# Reading the interface between a minibinder and a phage protein

The target is a phage protein, and the surface the binder covers is built mostly from helices, with leucine and phenylalanine side chains lying among polar and charged ones. The 94-residue minibinder meets it mainly through helices 1 and 4. All structures, and the direction of every change in binding, come from computation and have not been checked by experiment.

Target sequence: MNAALKICQERYDAQLPPEVSESDEVTDWLEHSAERLVCGVDIKWKRRFGQPQVVTFDRFCTVLQGHLNQRQIDGLDQRDSFARLLLSAMLGSQSDARSHAADLLGQQKPIEAVEKIAVALLRPYAEDAVAAEREEREDDVDADV

Starting binder: GASPLKAYMRILITMLETNAKVSEYGEEYKALAEKVQKVLDDFEALEEQTPEAELEAAQKVGEAMKEFGPEKLPPSVITMFAMIQAEALEDASQ

Each trial mutates the current lead, the best binder so far, and is compared with it.

## Trial 1: Y8F+I11A+M65I

On binder helix 1, Tyr8 touches target Ile111 and hydrogen-bonds to its backbone, while Ile11 nestles among target Phe57, Phe60, Cys61 and Leu64. Met65, on helix 3, meets target Met90. The variant ranks far worse, with no reliable binding arrangement. Alanine probably leaves the hydrophobic patch underfilled, though the other mutations may contribute.

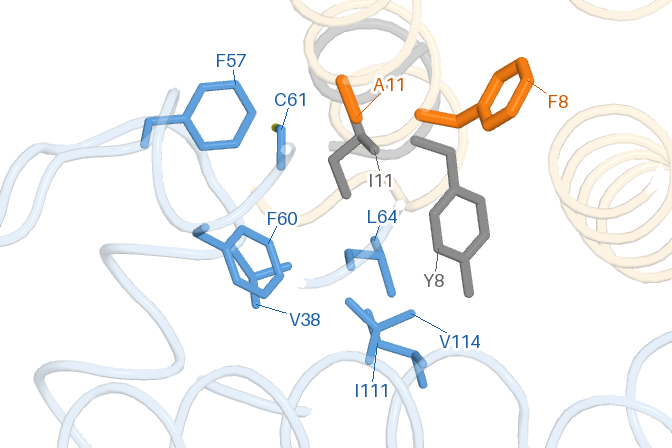
I11A and Y8F overlaid on the earlier pose near target Phe57, Leu64 and Ile111, with old side chains gray, new ones orange and target residues blue. In every panel, a dashed line is a polar contact in that particular model; only those that persist from model to model count as bonds in the text.

## Trial 2: I11N+N19Y+P75T

Binder Ile11 changes alongside Asn19, which hydrogen-bonds to target Gln65, and helix 4's Pro75, which rests against target Gln72 and Phe82. Predicted affinity decreases sharply, and the binder cannot be placed with confidence. Asparagine is near isoleucine in size, but burying its polar amide among hydrophobic groups is likely costly.

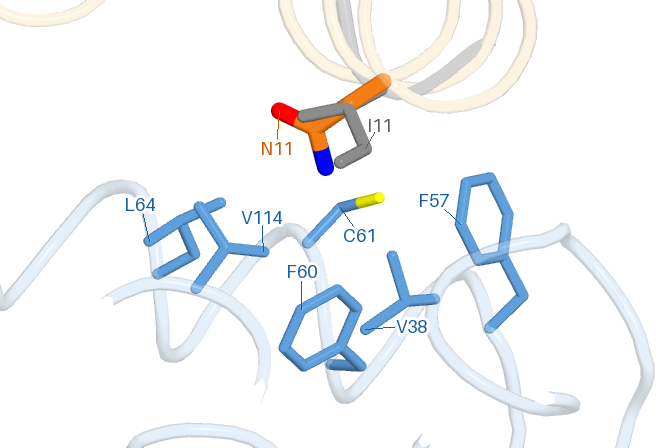
I11N overlaid on the earlier pose beside target Phe57, Phe60 and Leu64.

## Trial 3: A7F+I11A

Binder Ala7 touches target Val38, one helical turn from Ile11. The modelled interaction gets much weaker, leaving no trustworthy contacts to inspect. Extra bulk nearby apparently cannot replace isoleucine, and may itself crowd the target.

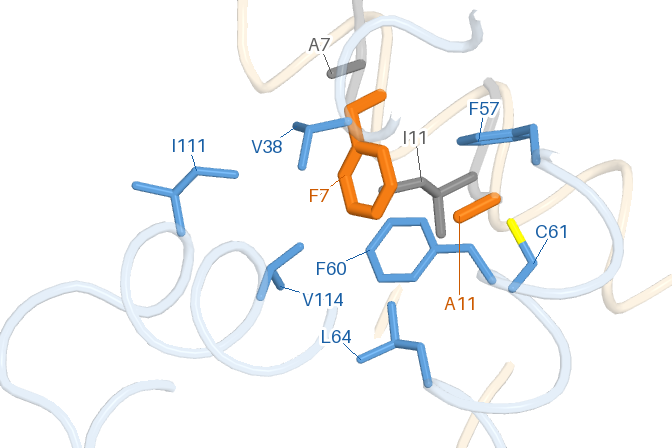
A7F and I11A with target Val38, Phe57 and Leu64.

## Trial 4: S3K+T18Q

On binder helix 1, Ser3 has no lasting target contact and Thr18 only grazes target Gln65. Predicted affinity increases, and this variant becomes the current lead.

Lys3 lies against target Cys39. Gln18 touches target Cys61 and hydrogen-bonds to Asp58, Thr62, Gln65 and the Asp58 backbone. Glutamine's longer reach plausibly explains the gain, although neither mutation is tested alone.

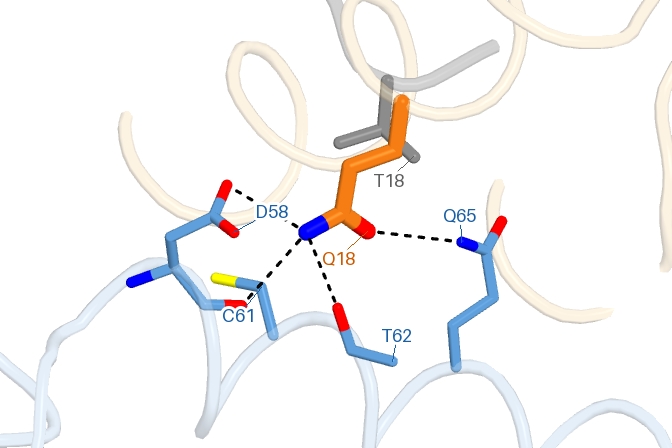
T18Q among target Asp58, Cys61, Thr62 and Gln65.

## Trial 5: P4D+T79I+E90L

Binder Pro4 now lacks a steady partner. On helix 4, Thr79 contacts target Leu68 and Leu104, and Glu90 forms a salt bridge with target Arg98. The combination is predicted to be harmless, but does not replace the lead. Asp4 reaches target Ile111, Ile79 trades Leu104 for Phe82, and Leu90 disengages. The salt bridge seems dispensable, unless the new packing offsets its loss.

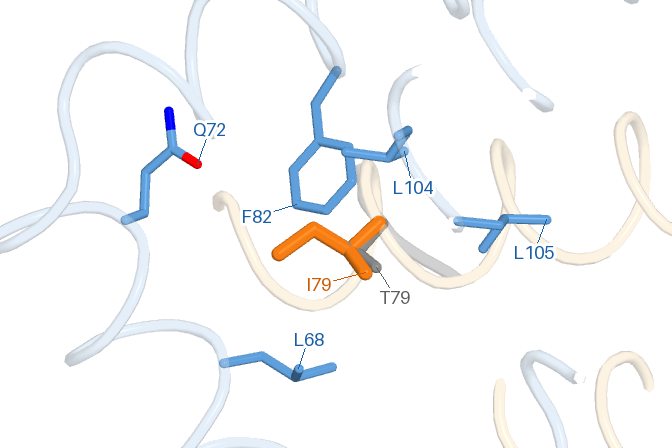
T79I near target Leu68, Phe82 and Leu104.

## Trial 6: I11E+E90W

These mutations replace binder Ile11, at the hydrophobic patch, and Glu90, the partner of target Arg98. The pair is predicted to be very harmful, and no dependable complex emerges. Since trial 5 tolerates losing Glu90, the likelier cause is Glu11, whose charged group would have to shed water to enter the patch.

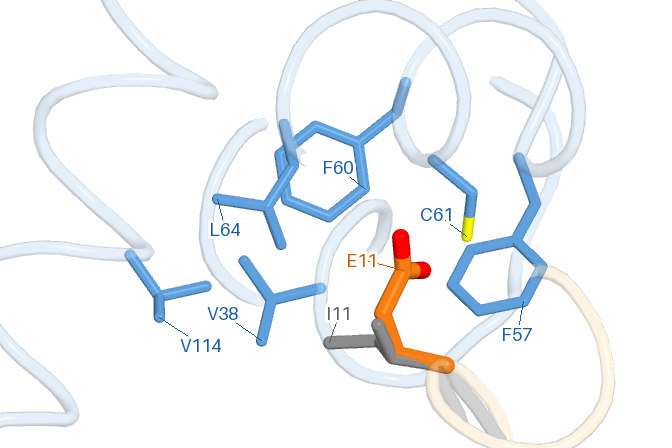
I11E overlaid on the earlier pose near target Phe57, Phe60 and Leu64.

## Trial 7: Y8L+M83V

Binder Tyr8 bonds to the target's Ile111 backbone, and Met83 on helix 4 spans target Leu105, Pro110 and Val114. The ranking hardly moves. Leu8 touches Ile111 and Val114, while Val83 keeps only Pro110. Nonpolar packing may be enough at position 8, even without tyrosine's hydroxyl.

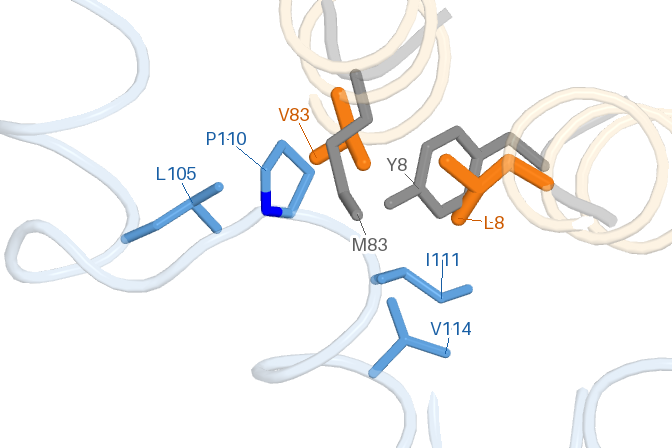
Y8L and M83V beside target Leu105, Pro110, Ile111 and Val114.

## Trial 8: Y8L+G62M+T79I

Binder Tyr8 sits by target Ile111, and Thr79 by target Leu68 and Leu104, while helix 3's Gly62 has no regular partner. Predicted affinity stays about level. Leu8 retains Ile111, Ile79 retains Leu68, and Met62 merely brushes target Ala97. Added hydrophobic bulk presumably earns little unless it becomes buried.

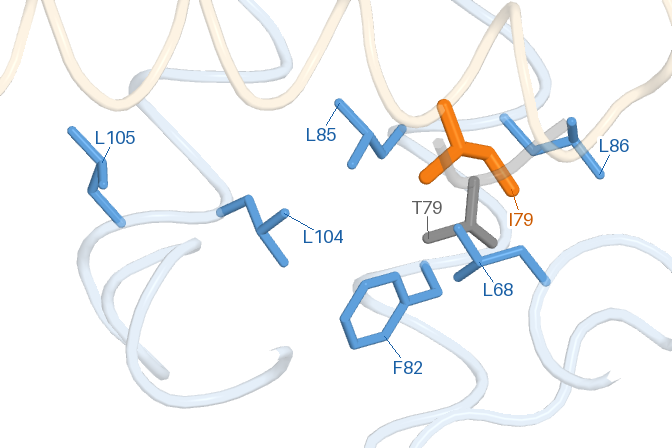
T79I with target Leu68, Phe82 and Leu104.

## Trial 9: A7T+N19F

Binder Ala7 now contacts target Val38 and Cys39, and Asn19 hydrogen-bonds to target Gln65. The modelled interface deteriorates. Thr7 gains a bond to the Val38 backbone, but Phe19 can only lean against Gln65, and binder Ser76 loses its hydrogen bonds to target Asn69. Those polar losses may outweigh the gain.

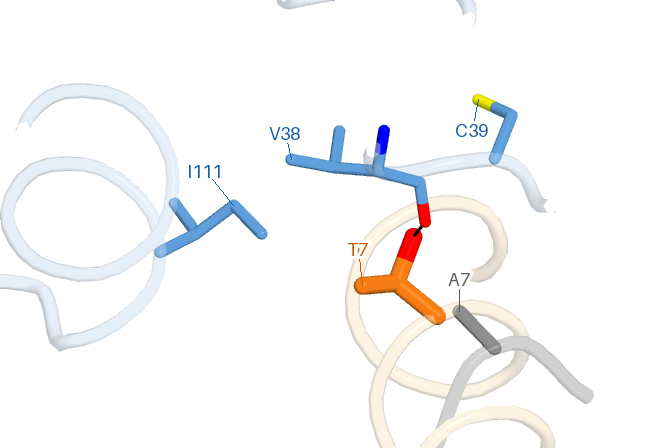
A7T beside target Val38, Cys39 and Ile111.

## Trial 10: P74S+M83L

Pro74, in the binder loop before helix 4, skims target Gln65 and Asn69, while Met83 covers target Leu105, Pro110 and Val114. The variant ranks alongside the current lead. Ser74 stays peripheral, Leu83 keeps only Pro110, and binder Phe81 picks up target Met90. As with valine, position 83 appears to accept a shorter hydrophobic side chain.

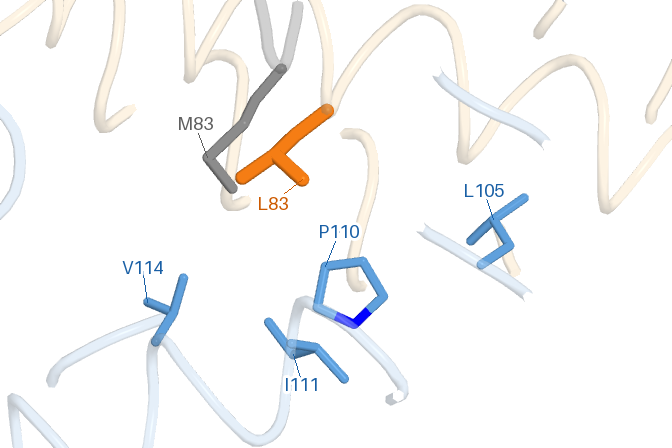
M83L near target Leu105, Pro110 and Val114.

## Trial 11: M15T+N19T+S76L

All three binder residues meet target Gln65. Met15 also touches target Leu64, while Ser76 touches Leu68 and hydrogen-bonds to Gln65 and Asn69. The modelled interaction gets weaker. Thr15 scarcely reaches the target, Thr19 loses contact, and Leu76 offers packing without hydrogen bonds. Binder Gln18 also loses its bond to Gln65, so dismantling this polar network is the likely cost.

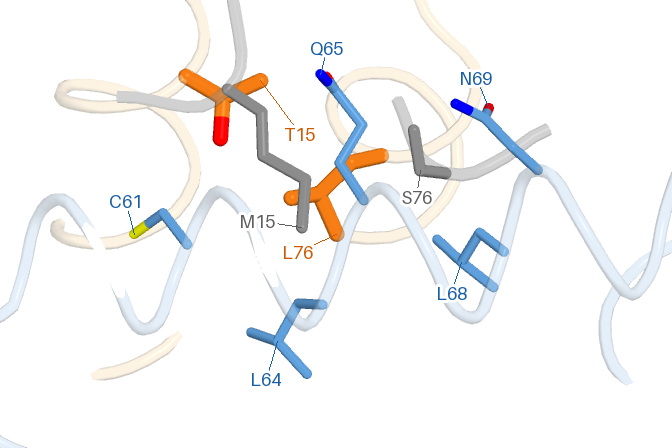
S76L and M15T around target Leu64, Gln65, Leu68 and Asn69.

## Trial 12: K66R+L89E

Lys66 on binder helix 3 lightly touches target Met90, and Leu89 on helix 4 meets target Gln94. Predicted affinity is essentially unchanged. Arg66 lies against target Ala89 and Met90, and Glu89 adds a salt bridge to target Arg98. Competition from water may explain why the new charge pair brings no net benefit.

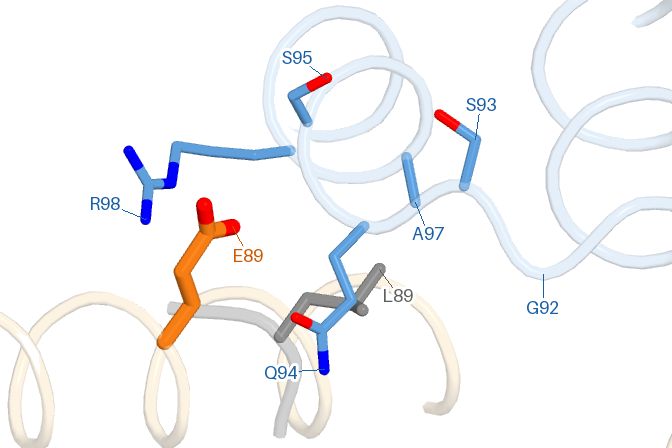
L89E with target Gln94, Ala97 and Arg98.

## Trial 13: Y8W+R10Y+A82W

Binder Tyr8 contacts target Ile111, Arg10 touches target Phe57 and bonds to the Cys39 backbone, and Ala82 faces target Leu85. This variant ranks worse. Trp8 spreads across target Pro110, Ile111 and Val114, and Trp82 reaches Gln94, Ala97 and Arg98. However, Tyr10 lacks the Cys39 bond, and the binder's Ser76 backbone releases target Asn69. The large rings may disturb how the helices sit.

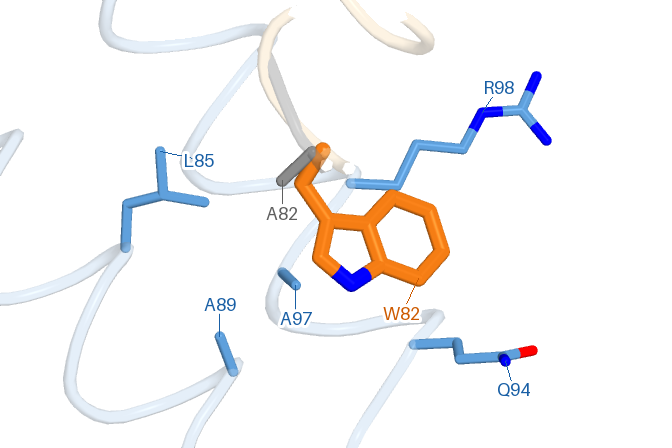
A82W near target Leu85, Gln94 and Arg98, with the old binder overlaid on the new pose.

## Trial 14: R10I+I11V+G62M

Binder Arg10 bonds to target Cys39, Ile11 fills the hydrophobic patch, and Gly62 makes no sustained contact. Predicted affinity decreases steeply, and the binder shifts position. Ile10 and Val11 touch only target Phe57, while Met62 meets target Ala89. Valine is just one carbon smaller than isoleucine, suggesting a demanding fit, although losing Arg10 may also matter.

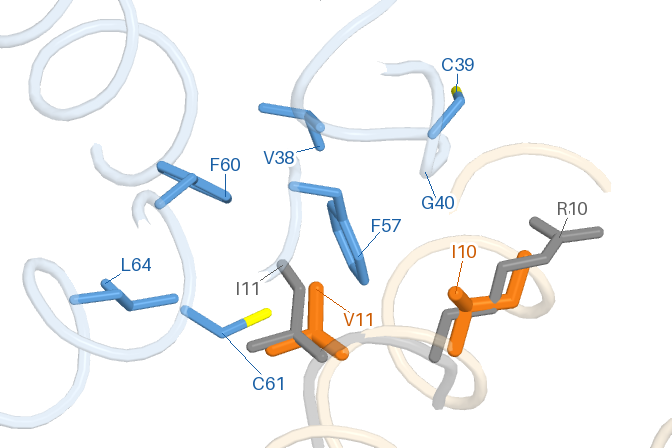
I11V and R10I beside target Cys39, Phe57, Phe60 and Leu64.

## Trial 15: M15I+M83L+L89S

Binder Met15 rests on target Leu64 and Gln65, Met83 on the patch around target Pro110, and Leu89 on target Gln94. The modelled interaction holds roughly steady. Ile15 keeps Gln65, Leu83 contacts target Ala101, Leu105 and Pro110, and Ser89 still reaches Gln94. Enough packing seems to survive at each site.

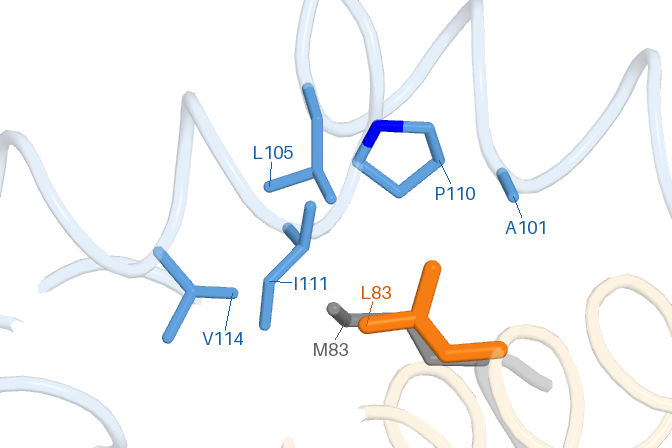
M83L among target Ala101, Leu105 and Pro110.

## Trial 16: M15I+A82L+M83L

The same methionine replacements accompany a mutation at binder Ala82, which touches target Leu85. The set is predicted to be neutral. Leu82 meets target Ala97 instead, Ile15 keeps Gln65, and Leu83 keeps Leu105 and Pro110. There is apparently room for leucine at position 82, with no evident reward.

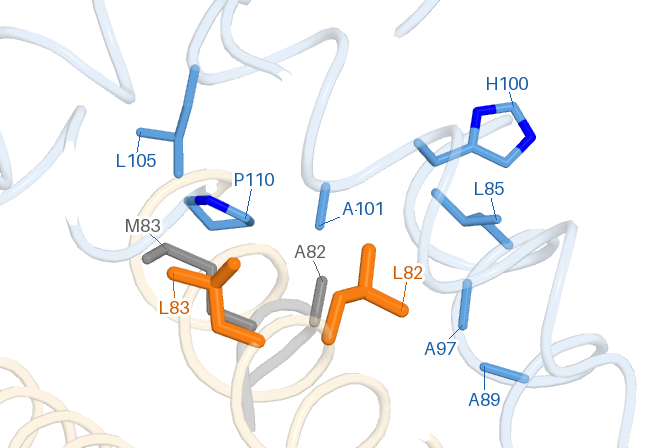
M83L and A82L near target Leu85, Ala97, Leu105 and Pro110.

## Trial 17: Y8L+V39L+K66M

Binder Tyr8 bonds to target Ile111, Val39 on helix 2 has no stable target contact, and Lys66 just reaches target Met90. The modelled interface improves, making this the current lead.

Leu8 keeps the Ile111 packing, Leu39 remains unengaged, and Met66 settles against target Leu86. Binder loop residues Pro70 and Glu71 gain backbone hydrogen bonds to target Arg79. Because earlier Y8L variants leave the ranking unchanged, methionine's hydrophobic contact is a plausible source of the gain, though Leu39 could act within the binder's fold.

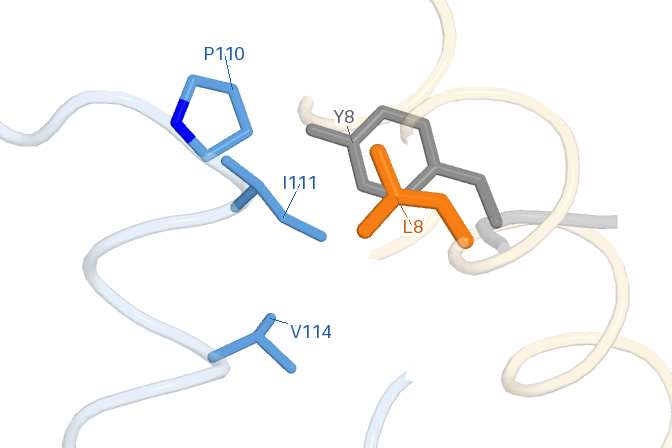
Y8L beside target Pro110, Ile111 and Val114.

## The resulting design

The best design overall carries S3K+Y8L+T18Q+V39L+K66M, from trials 4 and 17, and ranks far better than the start.

Final binder: GAKPLKALMRILITMLEQNAKVSEYGEEYKALAEKVQKLLDDFEALEEQTPEAELEAAQKVGEAMMEFGPEKLPPSVITMFAMIQAEALEDASQ

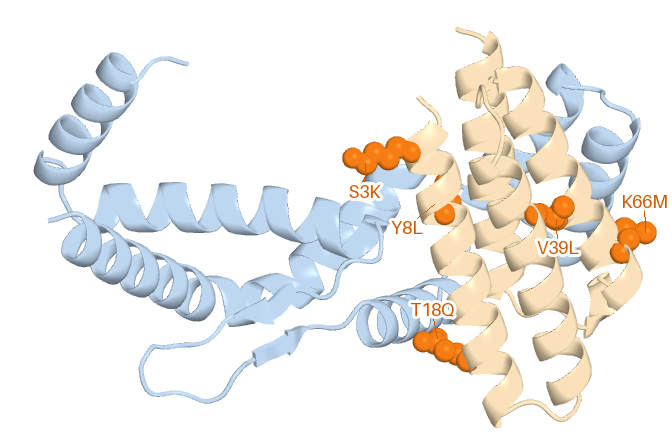
The final complex, with the target pale blue, the binder pale orange and side chains that differ from the start as orange spheres.

## What this target wants from a binder

Above all, the predictions favor isoleucine at binder position 11, against target Phe57, Phe60, Cys61 and Leu64. Every variant with a smaller, polar or charged residue there ranks far worse, although each carries other mutations too.

They also favor hydrogen-bonding side chains around target Gln65 and Asn69: binder Gln18, Asn19 and Ser76. Methionine at binder position 66, facing target Leu86, appears useful, but its effect is never isolated. Binder positions 8 and 83 accept more than one hydrophobic shape near target Pro110 and Ile111, and variants that add or remove a salt bridge to target Arg98 change little.

The predictions argue against shrinking or polarizing position 11, trading the polar network for hydrophobic bulk, and introducing large aromatic rings together at positions 8, 10 and 82.